User: The target is FAD synthase from a Nitrospirota bacterium.

Target sequence: MFCKRVREESLKKKLVVCAGTFDHLHLGHANFLKQAKVLGDELVVIVARDENVRHIKNILPEHNENERRESVEKTGIPDKAILGYTDKDIFKILENLKPDIIALGYDQRVSEEKIKERALLN

Starting minibinder: GQAEKIALIRRLIAEFRRLAPGYESPEAEPIDGTKIFRLAAPSAFATPLGRRIVSHMREVMLILARRRISELSDEELDEVLRRLERAIELARRQ

Co-folded model of the target and the binder:
């Protein structure tokens, strides 16, 4: 191995972040998490808080936020599942996590331009 | 040249996203640092044809996840192009 220093910089860990409600975990959710996990070295899952889901959808999830977070962790797929922030600014948590990759679900209606702006600004 | 391949990759990603909105795809114009990838709907895995499409797009995304698109080798860009073209062809058969 002759060019060790260049390879060391290319070996830095890639953080993947995804988010969702994850109520009533099923095979589709597990498949989504597996798809996200293979994109990088670590996967952190942001589980939406009950109040944020109520604000957006005007209905509470059937399982509370702690139950939903624990269910995601019990799949064994992500390296960590955390609760989202309660702030109205839903992108603030991305500024703190500074992911290399954001993985969006097929049906997640999020402005990619707004995500790009917030993920870079730290 | 490289610039022409990158421009074509961006156009093919945009075309694929319009043609097959339930399938995984990268962001066509990634920003500095963070990449945004959209993952496949569960329905994309329901048929052998859908699974083939997903397989090609997964390889595209894995190559694009290695580093910035401007830093990919000519061989890597060619593989992305081949995979995108195959994914688009298969998606049109649906």
């Amino acid at each position: 191995m002759f060019c060790k220093r260049v390879r060391e910089e290319s070996l830095k860990k890639k953080l993947v972040v995804c988010a969702g409600t994850f109520d009533h975990l099923h095979l589709g959710h597990a498949n989504f998490l597996k798809q996200a996990k293979v994109l990088g070295d670590e996967l952190v899952v942001i589980v939406a808080r009950d109040e944020n889901v109520r604000h957006i959808k005007n209905i509470l999830p059937e399982h509370n936020e702690n139950e939903r977070r624990e269910s995601v962790e019990k799949t064994g797929i992500p390296d960590k599942a955390i609760l989202g922030y309660t702030d109205k600014d839903i992108f603030k948590i991305l500024e703190n996590l500074k992911p290399d990759i954001i993985a969006l679900g097929y049906d997640q209606r999020v402005s990619e331009e707004k995500i790009k702006e917030r993920a870079l600004l730290n | 040249g490289q610039a022409e391949k990158i421009a074509l990759i961006r156009r093919l990603i945009a075309e694929f996203r319009r043609l097959a909105p339930g399938y995984e795809s990268p962001e066509a114009e990634p920003i500095d640092g963070t990449k945004i990838f959209r993952l496949a709907a569960p329905s994309a895995f329901a048929t052998p044809l859908g699974r083939r499409i997903v397989s090609h797009m997964r390889e595209v995304m894995l190559i694009l996840a290695r580093r910035r698109i401007s830093e990919l080798s000519d061989e890597e860009l060619d593989e992305v192009l081949r995979r995108l073209e195959r994914a688009i062809e298969l998606a049109r058969r649906q």

What is the site like?

Model: A binder strand pairs with the target's backbone from Asp100 to Leu104, flanked by target Tyr106 and a helix bearing Phe32, Gln35 and Leu39. All structures here are predicted, and every outcome reflects a computed interface score, not a measurement. Each trial alters the template, the best design so far.

User: What do P30F and G33K do?

Model: Binder Pro30 has no lasting contact, and Gly33 grazes target Asp100. The pair ranks better and becomes the template. Phe30 rests against target Lys116 while Lys33 stays peripheral, so the added aromatic surface may be what helps.

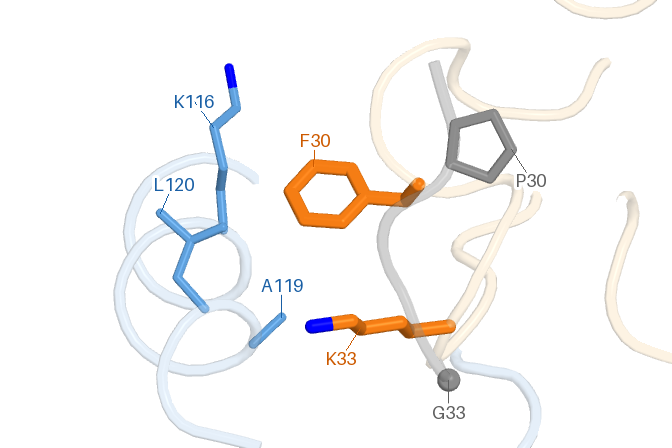
P30F and G33K near target Lys116, with old side chains gray, new ones orange and target residues blue. Each close-up shows one of several predicted models, with close polar atoms joined by dashes; the discussion ignores those that don't recur across predictions.

User: And L39N with R66E?

Model: Binder Leu39 nestles among target Phe32, Gln35, Ala36 and Ala103, and Arg66's backbone hydrogen-bonds to target Lys14. These substitutions are predicted to weaken binding and are dropped. Glu66 keeps that bond, but Asn39 packs only against Phe32. A polar amide probably suits this largely hydrophobic pocket poorly.

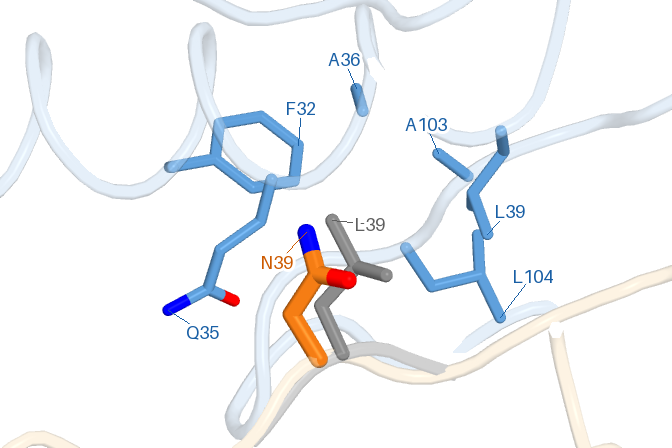
L39N among target Phe32, Gln35, Ala36 and Ala103.

User: What about I31P, K35Q, R58Q and R67K?

Model: Binder Lys35 pairs its backbone with target Asp100 and Ile102; the other three touch little or nothing. This variant ranks better and is carried forward. Gln35 preserves the pairing, and binder Ala65 replaces Met61 against target Leu39. The contacts don't clearly explain the gain.

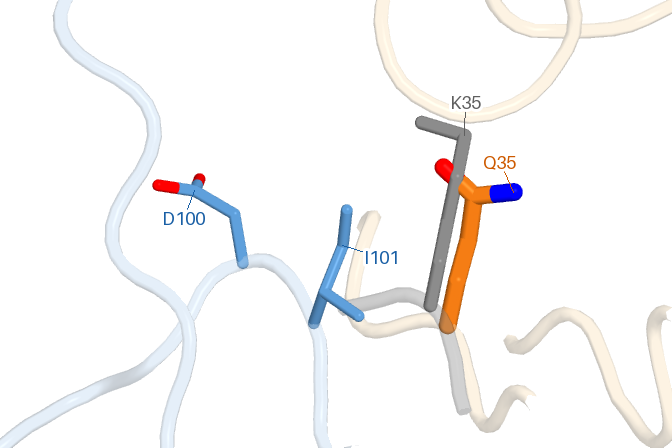
K35Q beside target Asp100 and Ile101.

User: How do Q35Y, R38H, P42W and R66Y fare?

Model: Binder Gln35 pairs with the target strand, Arg38 and Pro42 lie against target Tyr106, and Arg66 brushes target Glu9 and Lys14. The result is far inferior by the score. No reliable pose emerges, so crowding by the new rings is only a guess.

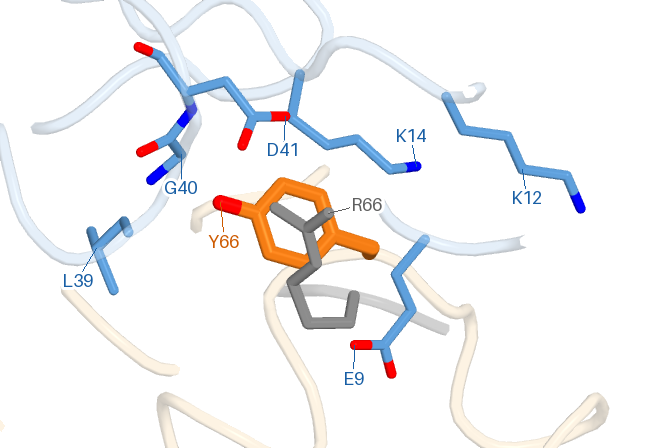
R66Y overlaid on the template's pose, near target Glu9 and Lys14.

User: What happens with R38V and A40T?

Model: Binder Arg38 leans on target Tyr106, and Ala40's backbone bonds to target Gln35. The pair is predicted to weaken binding greatly. Thr40 keeps its bond, while Val38 meets target Arg109 instead, suggesting that valine is too short to cover the tyrosine.

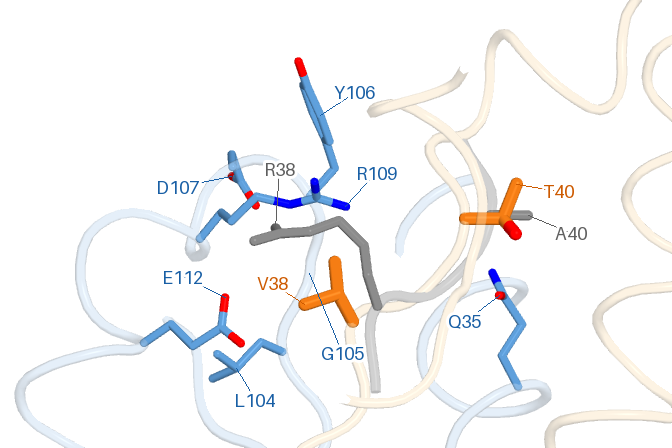
R38V and A40T with target Gln35, Tyr106 and Arg109.

User: And E24L, A28V, Q35P and I36L?

Model: Binder Glu24 skims target Gln35, Ala28 has no steady partner, binder Gln35 pairs with target Asp100 and Ile102, and Ile36 contacts target Leu104. This trial ranks far worse. Leu36 gains hydrophobic contacts, but Pro35 loses the Asp100 bond. Proline has no amide hydrogen to donate, which likely frays the strand pairing.

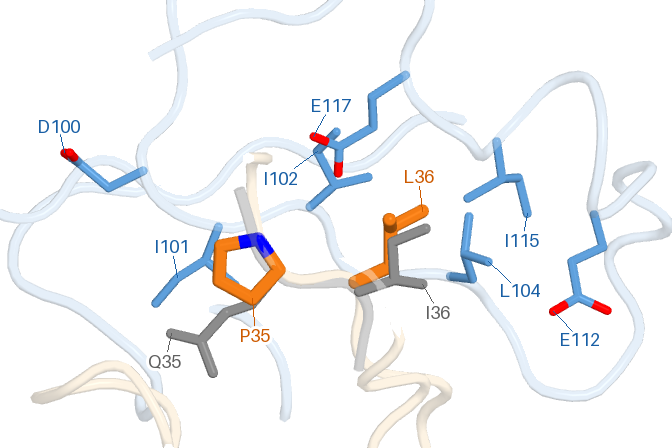
I36L and Q35P along target Asp100, Ile102 and Leu104.

User: What of P31M, D32V, A65W and E76Y?

Model: Binder Pro31 grazes target Asn122, Asp32's backbone bonds to it, Ala65 sits against target Leu39, and Glu76 makes no stable contact. Predicted binding weakens sharply, leaving no dependable pose. Tryptophan may not fit alanine's space, though it isn't tested alone.

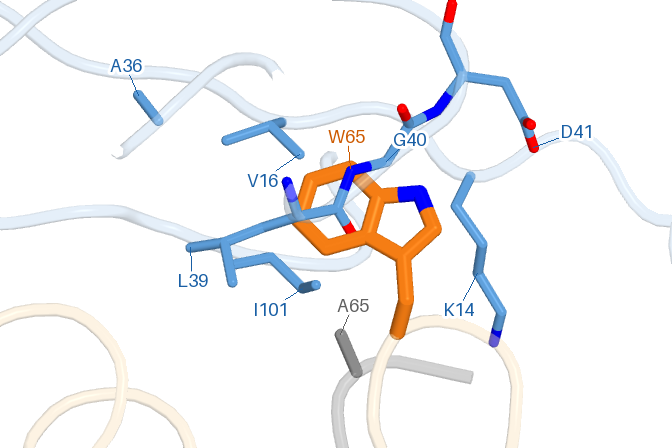
A65W overlaid on the template's pose, near target Lys14, Leu39 and Ile101.

User: How about R38I, L39I, P42A and R52E?

Model: Binder Arg38 and Pro42 touch target Tyr106, binder Leu39 fills the pocket by target Phe32, and Arg52 lacks a regular partner. The variant ranks far worse and cannot be placed confidently. Disturbing two neighbouring patches together may be the cause.

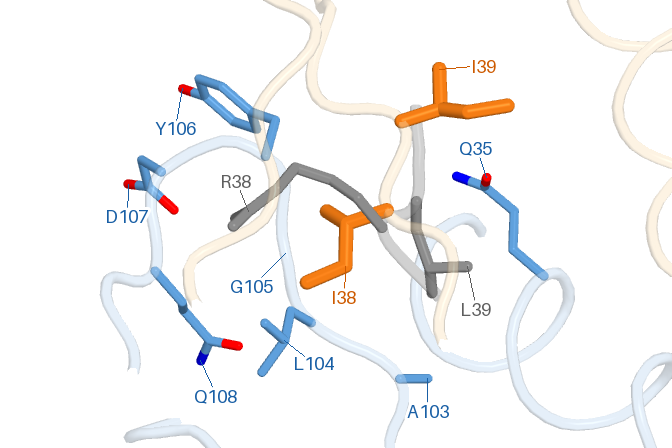
L39I and R38I overlaid on the template's pose, near target Gln35, Leu104 and Tyr106.

User: What do E24M, K33G, Q35K and K67R do?

Model: Binder Glu24 and Lys33 graze target Gln35 and Asp100 respectively, binder Gln35 pairs with the target strand, and Lys67 holds nothing steadily. Superior by the score, this becomes the template. The pose shifts: Met24 packs against target Gln35, Lys35 against target Ile101, and Arg67 forms a salt bridge with target Glu9, while Gly33 stays marginal. Those additions may share the credit. All but E24M restore starting residues.

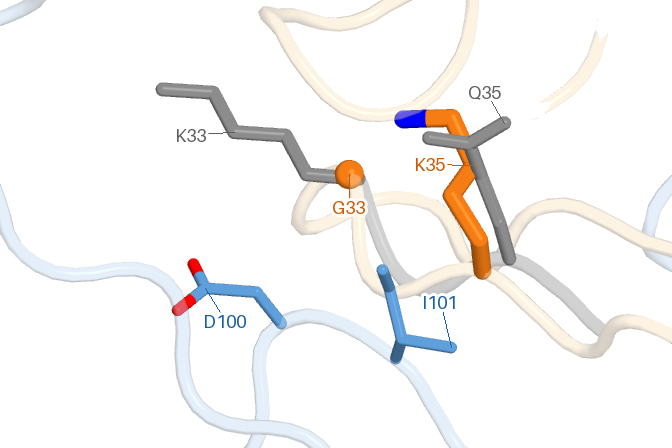
Q35K and K33G beside target Asp100 and Ile101.

User: And F30Q with R66K?

Model: Binder Phe30 now rests on target Arg118, and Arg66's backbone bonds to target Lys14. The ranking is essentially unchanged, so the template stays. Lys66 keeps the bond, and Gln30 contacts target Ile115 and Ala119, hydrogen-bonding to the former's backbone, which plausibly offsets losing the ring.

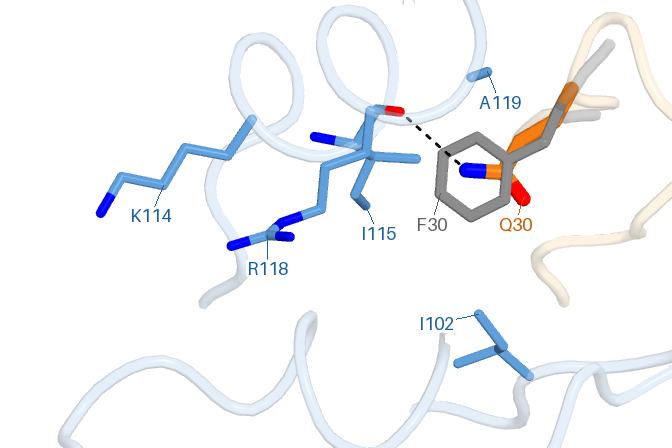
F30Q near target Ile115, Arg118 and Ala119.

User: What about P31F, F37H, A65V and R67K?

Model: Binder Pro31 touches target Arg118, Phe37 and Ala65 cover target Ile101, and Arg67 pairs with target Glu9. The set is predicted to weaken binding substantially. Phe31 moves to target Leu120, Val65 loses a backbone bond to target Lys14, and the salt bridge disappears. His37 keeps the strand pairing but may be too polar for target Leu39 and Ile101.

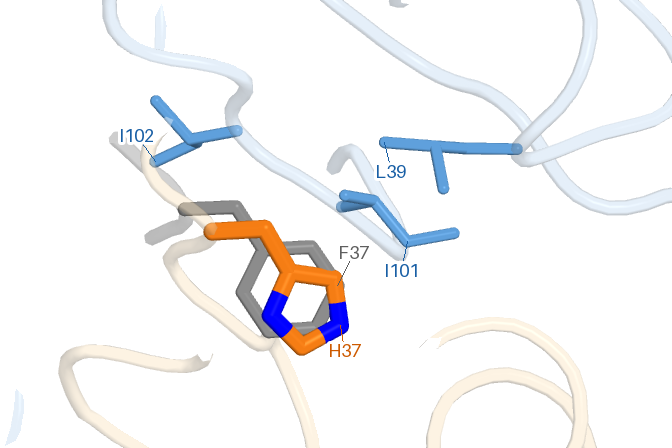
F37H against target Leu39, Ile101 and Ile102.

User: How do E27N, L39G, A41T and M61N fare?

Model: Binder Glu27 is peripheral, Leu39 occupies its pocket, Ala41 meets target Tyr106, and Met61 meets target Leu39. The combination ranks worse. Asn27 stays peripheral and Thr41 keeps its contact, but Gly39 retains only backbone pairing and Asn61 hardly reaches its partner. Lost hydrophobic packing is the likely cost.

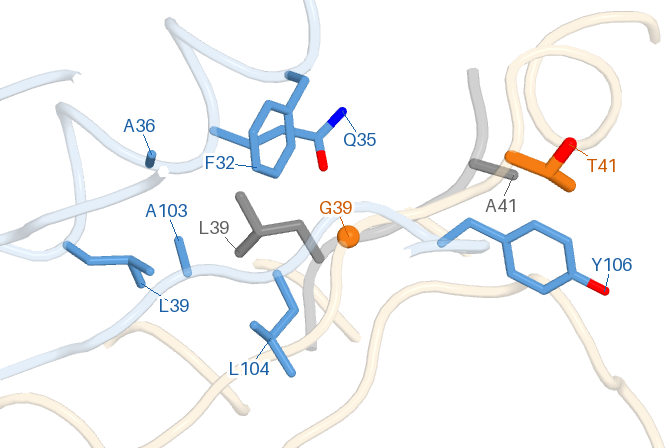
L39G and A41T with target Phe32, Ala103 and Tyr106.

User: And E27F, I36Y, L39I and F45Y?

Model: Binder Glu27 makes only glancing contacts, Ile36 covers target Ile102 and Leu104, Leu39 sits in its pocket, and Phe45 lies on target Asn31 and Gln35. The variant is inferior by the score. Phe27 and Tyr36 add packing, yet Ile39 loses target Ala36 and Tyr45 loses Asn31. A poorer fit along the target helix may outweigh the additions.

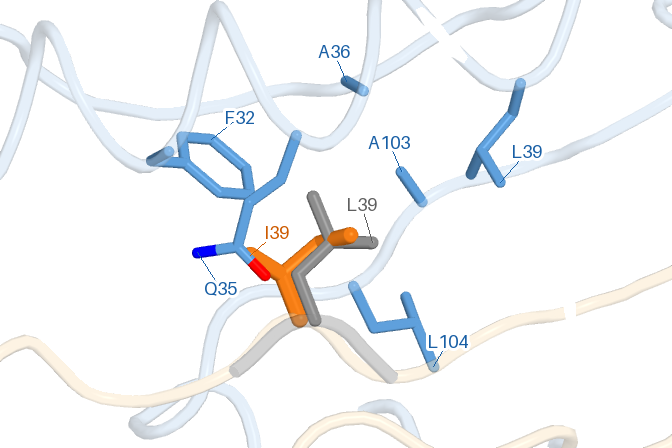
L39I among target Phe32, Gln35, Ala36 and Leu104.

User: What happens with E29F and A41L?

Model: Binder Glu29 touches target Leu120, and Ala41 target Tyr106. Predicted binding stays about level, and neither is kept. Phe29 has no lasting contact, while Leu41 holds Tyr106 as binder Pro42 lets go, perhaps an even exchange.

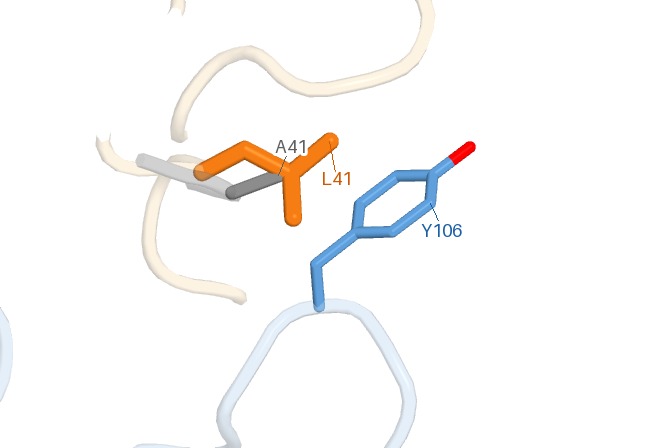
A41L beside target Tyr106.

User: What of A28Y and R67K?

Model: Binder Ala28 skims target Ile115, Arg118 and Leu120, and Arg67 bridges to target Glu9. The pair ranks about the same, leaving the template in place. Tyr28 settles on Ile115 and the salt bridge goes, so either the two changes cancel or neither matters much.

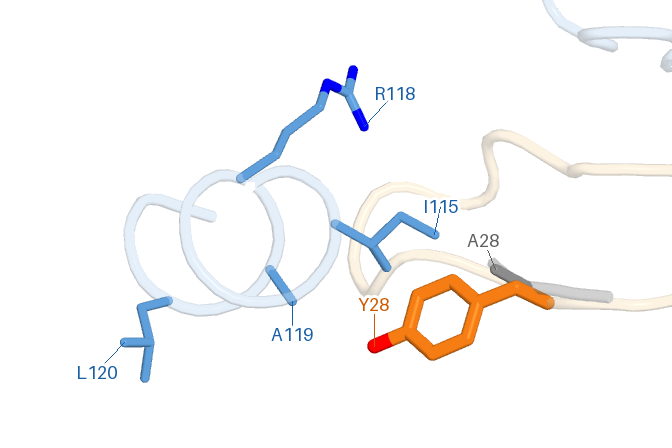
A28Y near target Ile115, Arg118 and Leu120.

User: How about R17Y, E27L, P31E and R38D?

Model: Binder Arg17 contacts target Leu121, Glu27 grazes it, and Pro31 meets target Arg118. Arg38 spans target Leu104 and Tyr106 and bonds to the backbone of target Gly105 and Gln108. This trial ranks worse. None of the new residues makes firm contact; short, acidic Asp38 probably cannot replace arginine's reach or hydrogen-bond donors.

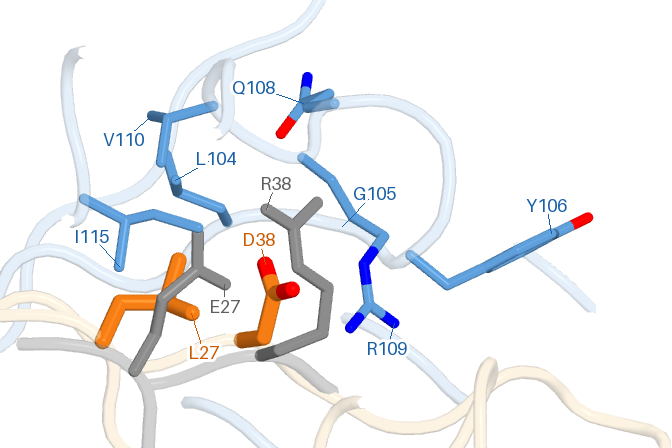
R38D and E27L near target Leu104, Gly105, Tyr106 and Ile115.

User: Which design ranks best overall?

Model: The template from the ninth trial, which carries E24M, P30F, I31P and R58Q, ranks far better than the start and has a confidently predicted interface.

Its sequence: GQAEKIALIRRLIAEFRRLAPGYMSPEAEFPDGTKIFRLAAPSAFATPLGRRIVSHMQEVMLILARRRISELSDEELDEVLRRLERAIELARRQ

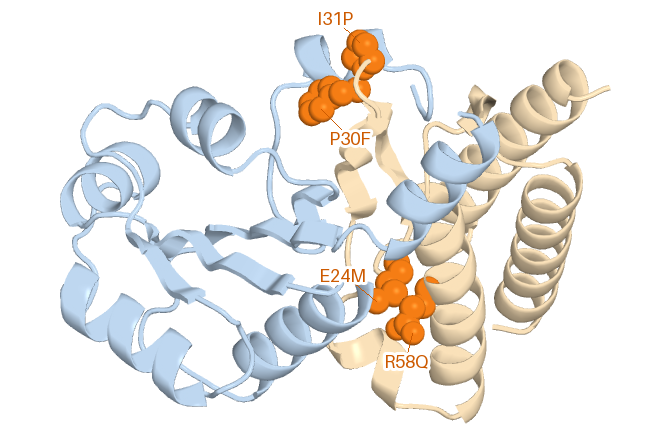
The final complex, with the target pale blue, the binder pale orange and side chains differing from the start as orange spheres.

User: What does this target want from a binder?

Model: The predictions favor backbone pairing from binder positions 35, 37 and 39 to target Asp100, Ile102 and Leu104. Along that stretch they prefer phenylalanine at 37 over target Ile101, a long arginine at 38 beside target Tyr106, and leucine at 39 in the pocket by target Phe32. Nonpolar binder Met24, Phe45, Met61 and Leu62 cover the adjoining target helix, while positions 30 and 41 appear more tolerant.

They disfavor proline at binder position 35, replacing Arg38 or Leu39, and enlarging Ala65. Because the substitutions come in groups, each of these preferences remains an inference.